The target is phosphopantetheine adenylyltransferase from Methanosarcinaceae.

Target sequence: MVKVVLGGTFEYLHAGHSRLIDKAFLILKESGGGCVHIGLTSDEMAGKKNHAVSEYSVRKNELEKYTAALIEKNGLSKDCCFISKLDDPIGPAAAGDYDYIVVSPETRKGAEKINQIRRDSGLKEIRICEVDFVMADDKIPISSTRIYNGEIDKNGRVQR

Starting minibinder sequence: MKSFSSSFSIEKLKKIIETMKEDFPDFSDVFDSLLDRIENADNDSSRIQYISIYIFIMLQMAYD

Predicted complex (target, then binder):
């Protein structure tokens, strides 16, 4: 049974974010089961983005819809996904040792630094699973800022 | 011994957080808040396991 973690704001929940989530559940399927923990930013943390973001409850509901469909698609246990607030004292940081973290190319280096300090402290390293960016039609990565500005939709289709 | 080792790891974690502010300047306020919480927890109540996992997940915010 494996434990997989990822995190983010997921506003907007676009195809790049979907690839991260898809990979997490694929790891479960290939490993014969386990759980996925998604650490979702609080409204305070999300408010530090350079665009407006929906409330935590709205973002969580969108994630629940997506993950529920993905759980069914992969034939996984309906109880295999835990979405909780990152800052919750009993949230994803308190859930114990993870086997995998799913990251983007932007966040890979930071994850490697943390594994270095975990190794130096005698803690179990968390395997880093990097997924590639999803490109919009104009060959620039899909991002929430671009969607917010009306440049692309959630699937990278140019709108202007 | 163990306590000293834990304190040394906390100081190294603080240093890593400081360098991450350079790599992720848009999240500088988040890192400052985390550094402040570590200082205010008297270091004796902080856990490297918890803090390191928190940062792992928090860094994923950089993916827009």
């Amino acid at each position: 049974m494996v434990k997989v973690v990822l995190g983010g704001t997921f506003e907007y929940l676009h195809a790049g974010h979907s690839r991260l989530i898809d990979k997490a559940f694929l790891i479960l399927k290939e490993s014969g089961g386990g759980c996925v923990h998604i650490g979702l930013t609080s409204d305070e943390m999300a408010g530090k983005k350079n665009h407006a973001v929906s409330e935590y409850s709205v973002r969580k509901n969108e994630l629940e819809k997506y993950t529920a469909a993905l759980i069914e698609k992969n034939g996984l246990s309906k109880d295999c996904c835990f979405i909780s607030k990152l800052d919750d004292p009993i949230g994803p940081a308190a859930a114990g040792d993870y086997d995998y973290i799913v990251v983007s190319p932007e966040t890979r280096k930071g994850a490697e630094k943390i594994n270095q300090i975990r190794r130096d402290s005698g803690l179990k390293e968390i395997r880093i699973c990097e997924v590639d960016f999803v490109m919009a039609d104009d060959k620039i990565p899909i991002s929430s800022t671009r969607i917010y500005n009306g440049e692309i939709d959630k699937n990278g289709r140019v709108q202007r | 011994m163990k306590s000293f080792s834990s304190s040394f790891s906390i100081e190294k974690l603080k240093k890593i957080i400081e360098t991450m502010k350079e790599d992720f300047p848009d999240f500088s306020d988040v890192f400052d808040s985390l550094l402040d919480r570590i200082e205010n927890a008297d270091n004796d109540s902080s856990r490297i396991q918890y803090i390191s996992i928190y940062i792992f997940i928090m860094l994923q915010m950089a993916y827009d």

Every structure here, and every gain, loss or tie, is a computational estimate rather than a measurement.

## Step 1: position 33

Q: What does Ser33→Lys do in the binder's second helix?

A: The substitution is neutral by the score, so the starting sequence remains the working design. Serine has no stable contact with the target, whereas lysine forms a salt bridge with target Glu44. An exposed charge pair may gain little over leaving both partners in water.

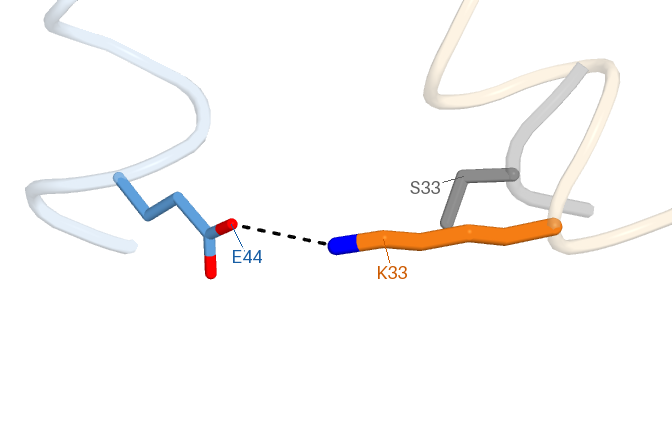
Ser33→Lys beside target Glu44, with the old side chain gray, the new one orange and target residues blue. Throughout, dashed lines are the polar contacts of just the one model drawn; the description keeps to bonds found in a majority of the models.

## Step 2: position 53

Q: How does Ile53→Glu fare in the third helix?

A: It is computed to be favorable and enters the working design. Isoleucine rests against target Ala93 and Tyr98. Glutamate keeps Tyr98, lies along Ala95 and Gly96, and hydrogen-bonds to the backbone of Gly96 and Asp97. This target loop seems to offer backbone groups that a carboxylate can use and a hydrocarbon cannot. Elsewhere, binder Arg37 gains a salt bridge with target Asp88, while binder Gln49 gives up its hydrogen bonds to target Asp97 and Arg118.

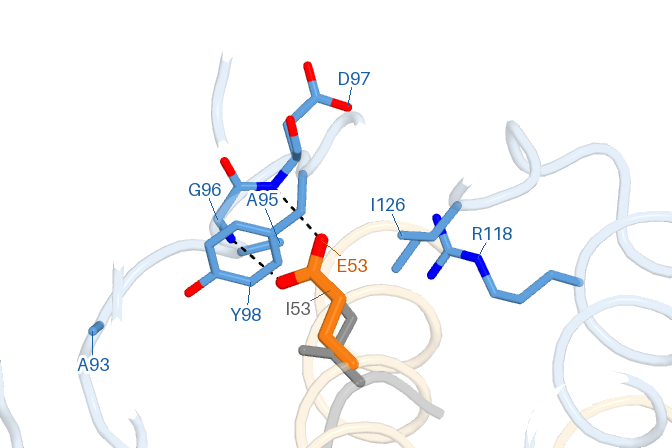
Ile53→Glu with target Ala93, Ala95, Gly96, Asp97 and Tyr98.

## Step 3: position 41

Q: What follows from Ala41→Leu in a binder loop?

A: The variant is inferior by the score and is dropped. Both side chains only graze target Ile90, so the added bulk buys no packing. Binder Arg47 loses its hydrogen bonds to the backbone of target Ile90 and Gly91, which may reflect a small local disturbance.

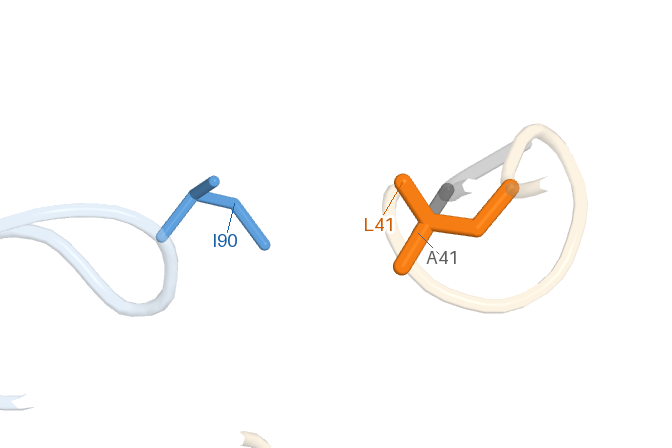
Ala41→Leu near target Ile90.

## Step 4: position 60

Q: What is the effect of Gln60→Met, late in the third helix?

A: It is computed to be strongly unfavorable and is not kept. Glutamine fits against target Gly7, Ile101 and Val103 and hydrogen-bonds to Thr107. Methionine is similar in length but lacks the amide, which may be the important difference. The variant has no reliably predicted placement, so its contacts cannot be read.

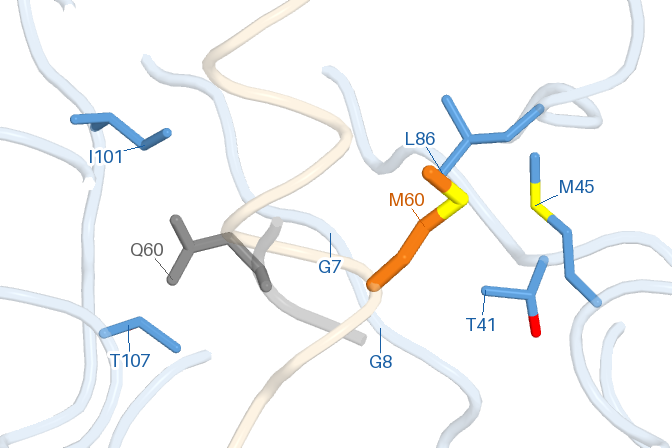
Gln60→Met laid onto the earlier design's pose, with target Gly7, Ile101 and Thr107.

## Step 5: position 61

Q: And Met61→Gln, one residue along?

A: By the score it is inferior, so methionine stays. Methionine lies against target Thr41 and Met45, with its backbone hydrogen-bonded to Lys49. Glutamine touches Gly8 and Thr41 but loses both Met45 and that bond. A polar amide is probably a poorer neighbor for the nonpolar Met45.

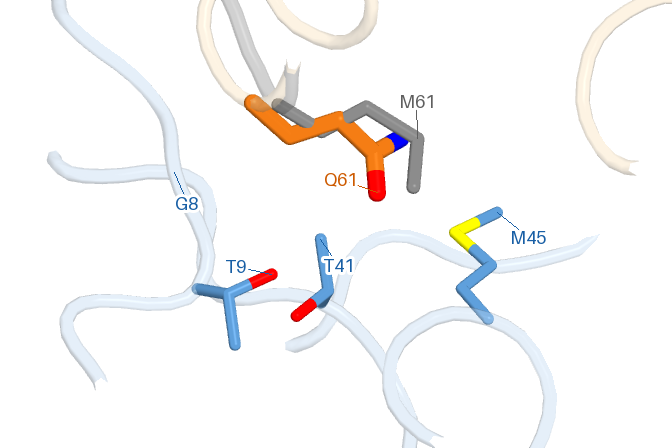
Met61→Gln with target Gly8, Thr41 and Met45.

## Step 6: position 50

Q: How does Tyr50→Ile in the third helix compare?

A: It is far inferior by the score and is discarded. The tyrosine ring covers target Pro89, Ile90, Gly91 and Ala93, whereas isoleucine makes no lasting contact. The binder shifts, and its Lys12, Met20 and Leu34 lose packing partners. A short, branched side chain apparently cannot reach the loop that helps position it.

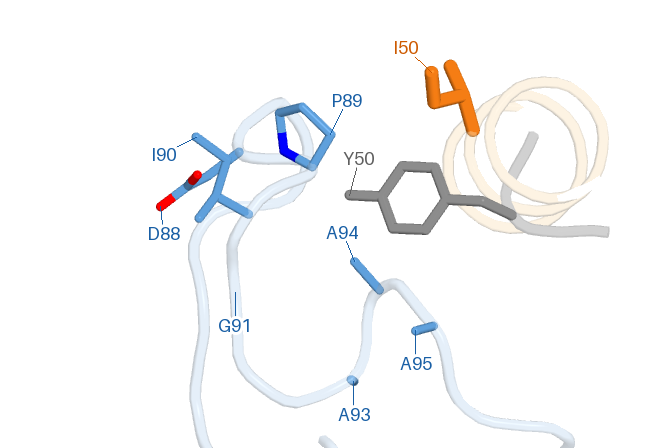
Tyr50→Ile with target Pro89, Ile90, Gly91 and Ala93.

## Step 7: positions 24 and 56

Q: What comes of Phe24→Pro + Phe56→Tyr, in a loop and the third helix?

A: The pair is computed to be highly unfavorable, and neither is kept. Binder Phe24 only brushes target Glu106, while binder Phe56 sits among target Ile101, Ala111, Ile114, Asn115, Arg118 and Ile126. No dependable pose emerges for the variant. Proline could distort the loop, or the added hydroxyl could crowd the pocket; this step cannot separate them.

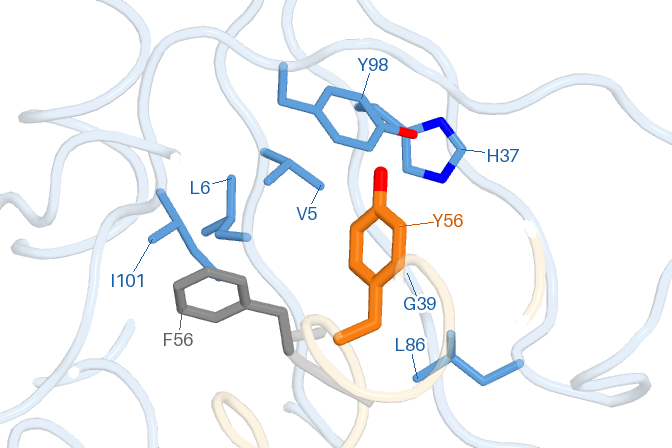
Phe56→Tyr laid onto the earlier design's pose, with target Val5, Leu86, Tyr98 and Ile101.

## Step 8: position 54

Q: What does Tyr54→Phe change in the third helix?

A: The score is essentially level, and the working design keeps tyrosine. Both rings lie against target Leu86, Asp88 and Pro89, and phenylalanine also reaches Met45 and Asp87. The ring seems to do the work here, with the hydroxyl dispensable.

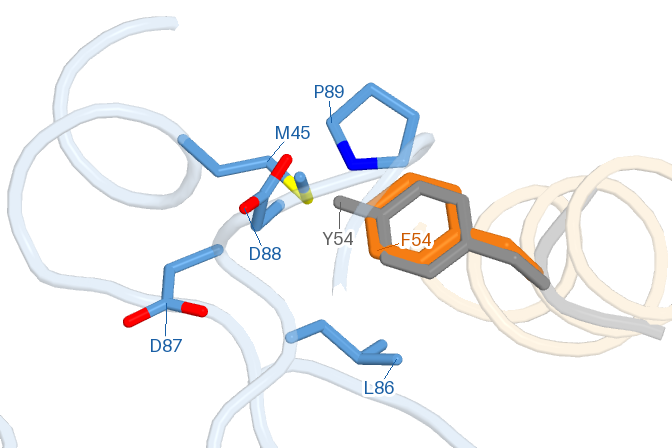
Tyr54→Phe with target Met45, Leu86, Asp87, Asp88 and Pro89.

## Step 9: positions 57 and 59

Q: How does Ile57→Ala + Leu59→Gln affect the design?

A: This third-helix pair is far inferior by the score and is set aside. Binder Ile57 contacts target Val5, Leu86 and Tyr98, and binder Leu59 contacts target Thr107 and Gly110. The variant cannot be placed with confidence. Shrinking one nonpolar side chain and making another polar plausibly weakens the packing, though neither can be blamed individually.

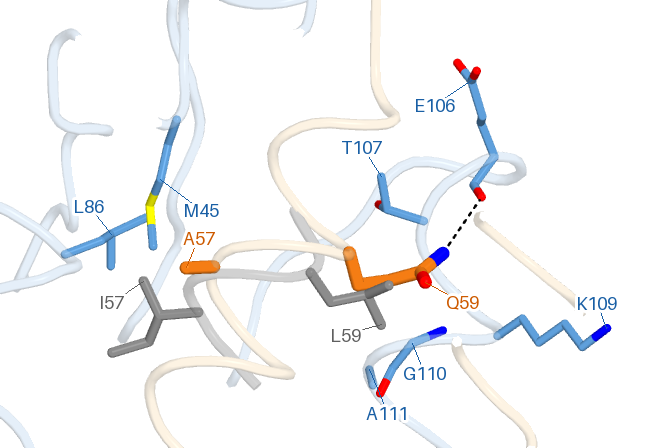
Ile57→Ala + Leu59→Gln with target Leu86, Thr107 and Gly110.

## Step 10: position 62

Q: What about Ala62→Gln, at the end of the third helix?

A: It is computed to be unfavorable, and alanine remains. Either residue only skims target Glu106 and Thr107, so the amide finds no partner. Binder Leu59 loses contact with target Thr107, and binder Tyr50 with target Pro89, perhaps because the longer side chain nudges the helix.

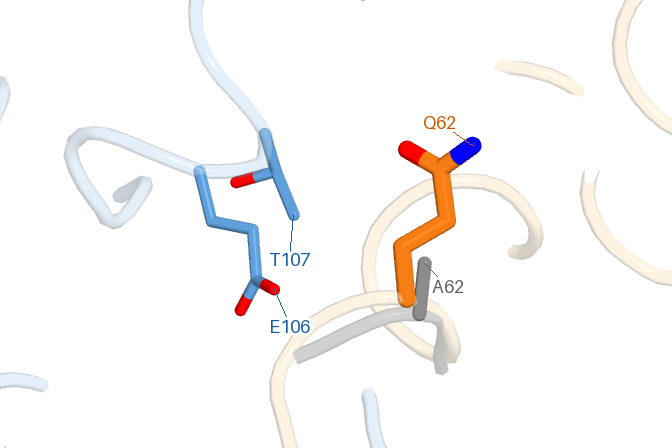
Ala62→Gln near target Glu106 and Thr107.

## Step 11: positions 37 and 50

Q: What happens with Arg37→Lys + Tyr50→Ile, in the second and third helices?

A: The score puts the pair far below the working design, which stands. Binder Arg37 forms a salt bridge with target Asp88 and leans on Pro89; lysine does neither. Isoleucine again misses the target loop that Tyr50 covers, and the binder moves. Tyr50→Ile alone already causes a large drop, so the cost of lysine is unknown.

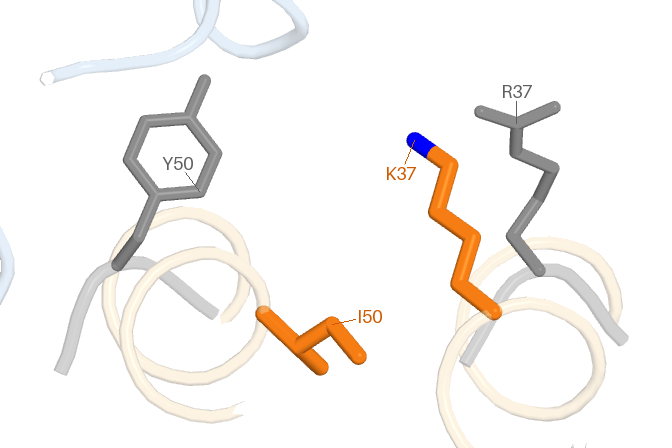
Arg37→Lys + Tyr50→Ile, with the old binder laid onto the new pose and no target residue near enough to draw.

## Step 12: position 50

Q: How does Tyr50→Trp fare?

A: Tryptophan is inferior by the score and is not adopted. It touches target Ala95 instead of Pro89, Ile90, Gly91 and Ala93, and binder Arg47 loses its hydrogen bonds to that loop's backbone. The drop is smaller than with isoleucine, suggesting that an aromatic ring helps but tyrosine's shape fits better.

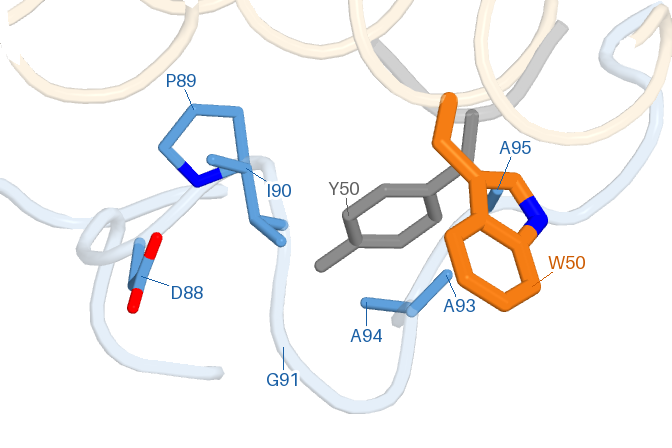
Tyr50→Trp with target Pro89, Ile90, Gly91, Ala93 and Ala95.

## Step 13: position 38

Q: What does Ile38→Thr do in the second helix?

A: The change is computed to be unfavorable and is left behind. Isoleucine has only a marginal contact with target Ile90, and threonine has no steady one. Binder Arg47 again loses its bonds to the backbone of target Ile90 and Gly91. Isoleucine may support the binder's own fold here, since its direct contact explains little.

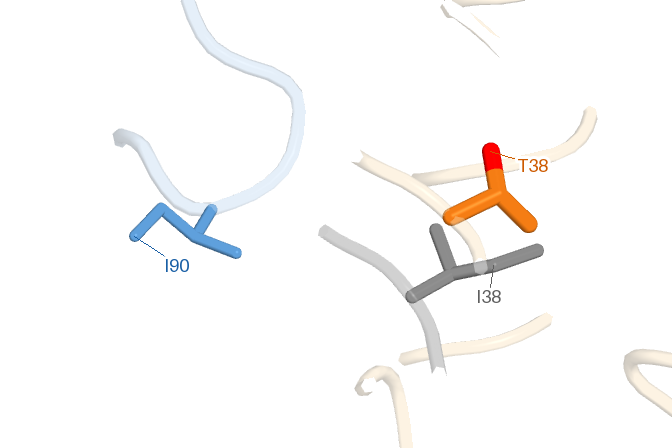
Ile38→Thr near target Ile90.

## Step 14: position 53

Q: What is the result of Glu53→Tyr?

A: It is inferior by a wide margin in the score, so glutamate stays. No trustworthy pose is found. Tyrosine removes the carboxylate that bonds to the backbone of target Gly96 and Asp97. Since isoleucine also lacks that group yet yields a pose, the ring's bulk may be a further problem.

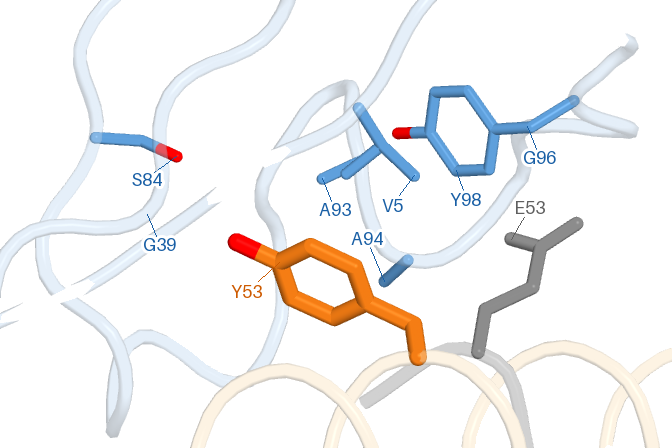
Glu53→Tyr with target Ala93, Gly96 and Tyr98.

## Step 15: position 30

Q: How does Val30→Tyr in the second helix turn out?

A: The computed effect is unfavorable, and valine is retained. Valine nestles against target Met45 and Lys48. Tyrosine keeps both, adds Glu44, and hydrogen-bonds to the backbone of Glu44 and Met45. However, binder Arg47 loses its bonds to target Ile90 and Gly91, so local gains may come at the expense of the fit elsewhere.

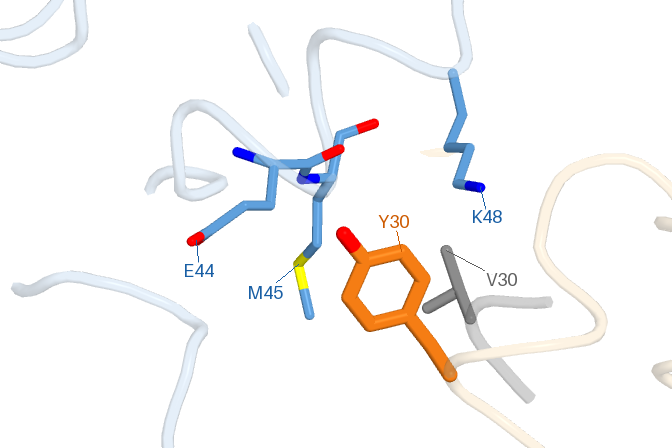
Val30→Tyr with target Glu44, Met45 and Lys48.

## Step 16: position 56

Q: What does Phe56→His bring to the third helix?

A: Histidine is superior by the score and joins the working design. It preserves phenylalanine's packing with target Ile101, Ala111, Ile114 and Ile126, gives up Arg118, and turns the contact with Asn115 into a hydrogen bond. A compact ring with polar nitrogens appears well matched to a mostly nonpolar pocket that contains an amide.

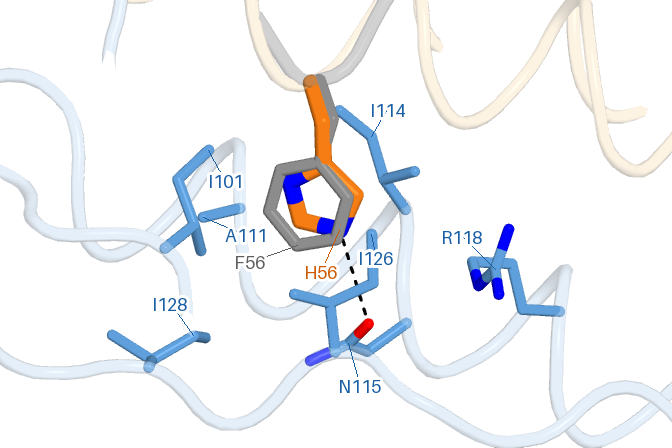
Phe56→His with target Ile101, Ala111, Ile114, Asn115, Arg118 and Ile126.

## Step 17: positions 48 and 55

Q: What follows from Ile48→Val + Ile55→Leu in the third helix?

A: Together they are computed to be favorable, and both are carried forward. Binder Val48 settles against target Leu123, which isoleucine only grazes, while binder Leu55 keeps the contact with target Ile114. Binder Met20 gains target Gly110, though a few contacts elsewhere disappear. Subtle changes in shape may seat the helix better, but the credit cannot be divided.

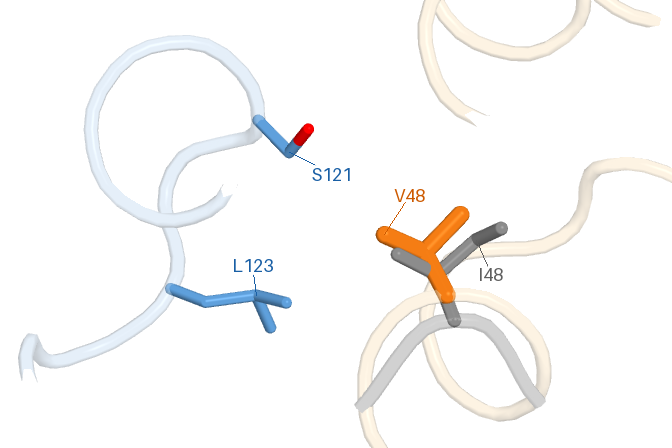
Ile48→Val with target Ser121 and Leu123.

## Step 18: positions 24 and 52

Q: How does Phe24→Tyr + Ser52→Leu compare?

A: By the score, this pair is inferior, and the working design is unchanged. In its loop, binder Tyr24 gains hydrogen bonds to the backbone of target Glu106 and Gly110. In the third helix, Leu52 touches target Ile114 and Arg118 but lacks serine's hydrogen bond to Arg118. Binder Leu13, Phe27 and Val48 also lose contacts. Leucine may crowd the interface, though either substitution could be responsible.

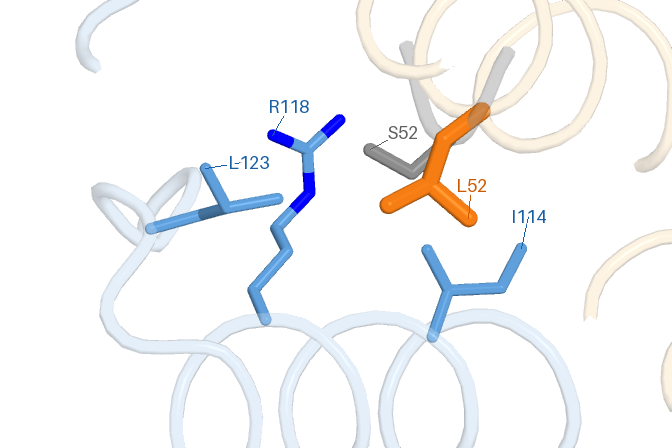
Ser52→Leu with target Ile114, Arg118 and Leu123.

## Step 19: position 60

Q: What does Gln60→Met do in the present working design?

A: It is computed to be unfavorable, though less severely than before, and glutamine stays. This time there is a pose: methionine contacts target Gly7, Val103 and Thr107 but loses Ile101 and the hydrogen bond to Thr107. Binder Met61 also slips off target Thr41 and Met45. Both attempts suggest that the amide helps anchor this end of the helix.

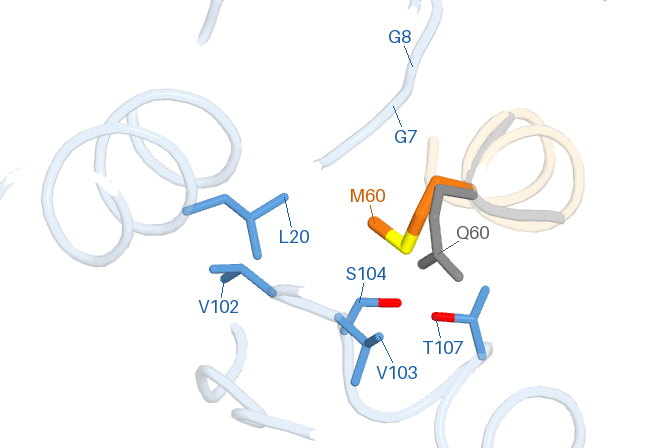
Gln60→Met with target Gly7, Val103 and Thr107.

## The resulting design

Q: Which design is best overall?

A: The one from step 17, carrying Ile48→Val + Ile53→Glu + Ile55→Leu + Phe56→His. It is far superior to the start by the score, and its interface is predicted with confidence.

Final sequence: MKSFSSSFSIEKLKKIIETMKEDFPDFSDVFDSLLDRIENADNDSSRVQYISEYLHIMLQMAYD

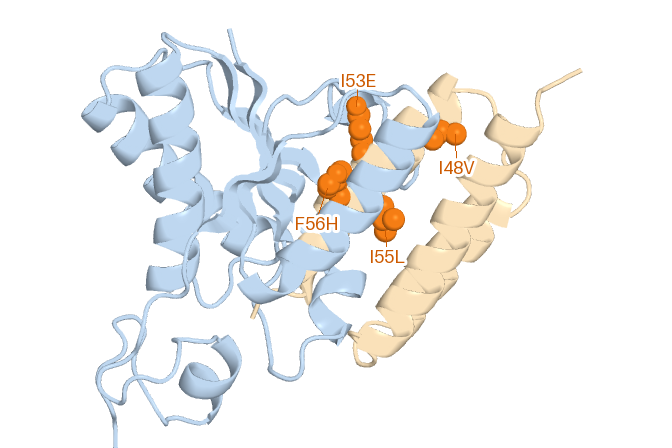
The final complex, with the target pale blue, the binder pale orange and side chains that differ from the start as orange spheres.

## What the target asks of a binder

Q: What do the predictions favor?

A: They favor a nonpolar face on the binder's third helix, with polar groups exactly where the target can answer them: Glu53 at the backbone around target Asp97, His56 at target Asn115, and Gln60 at target Thr107.

Around these, binder position 50 does best with tyrosine, 54 accepts tyrosine or phenylalanine, and 61 prefers methionine to glutamine. Evidence from paired substitutions supports nonpolar Val48, Leu55, Ile57 and Leu59 and, tentatively, a small Ser52 facing target Arg118. Binder Tyr63, near target His17 and Phe133, and Asp64, bonded to target Lys49, Ser144 and Thr145, contact the target extensively but are never varied.

The predictions disfavor tyrosine at binder position 53, isoleucine or tryptophan at 50, methionine at 60, threonine at 38, and added bulk at 30, 41 or 62. A new salt bridge or hydrogen bond at the edge does not by itself improve predicted binding; the fit of the central helix appears to matter more.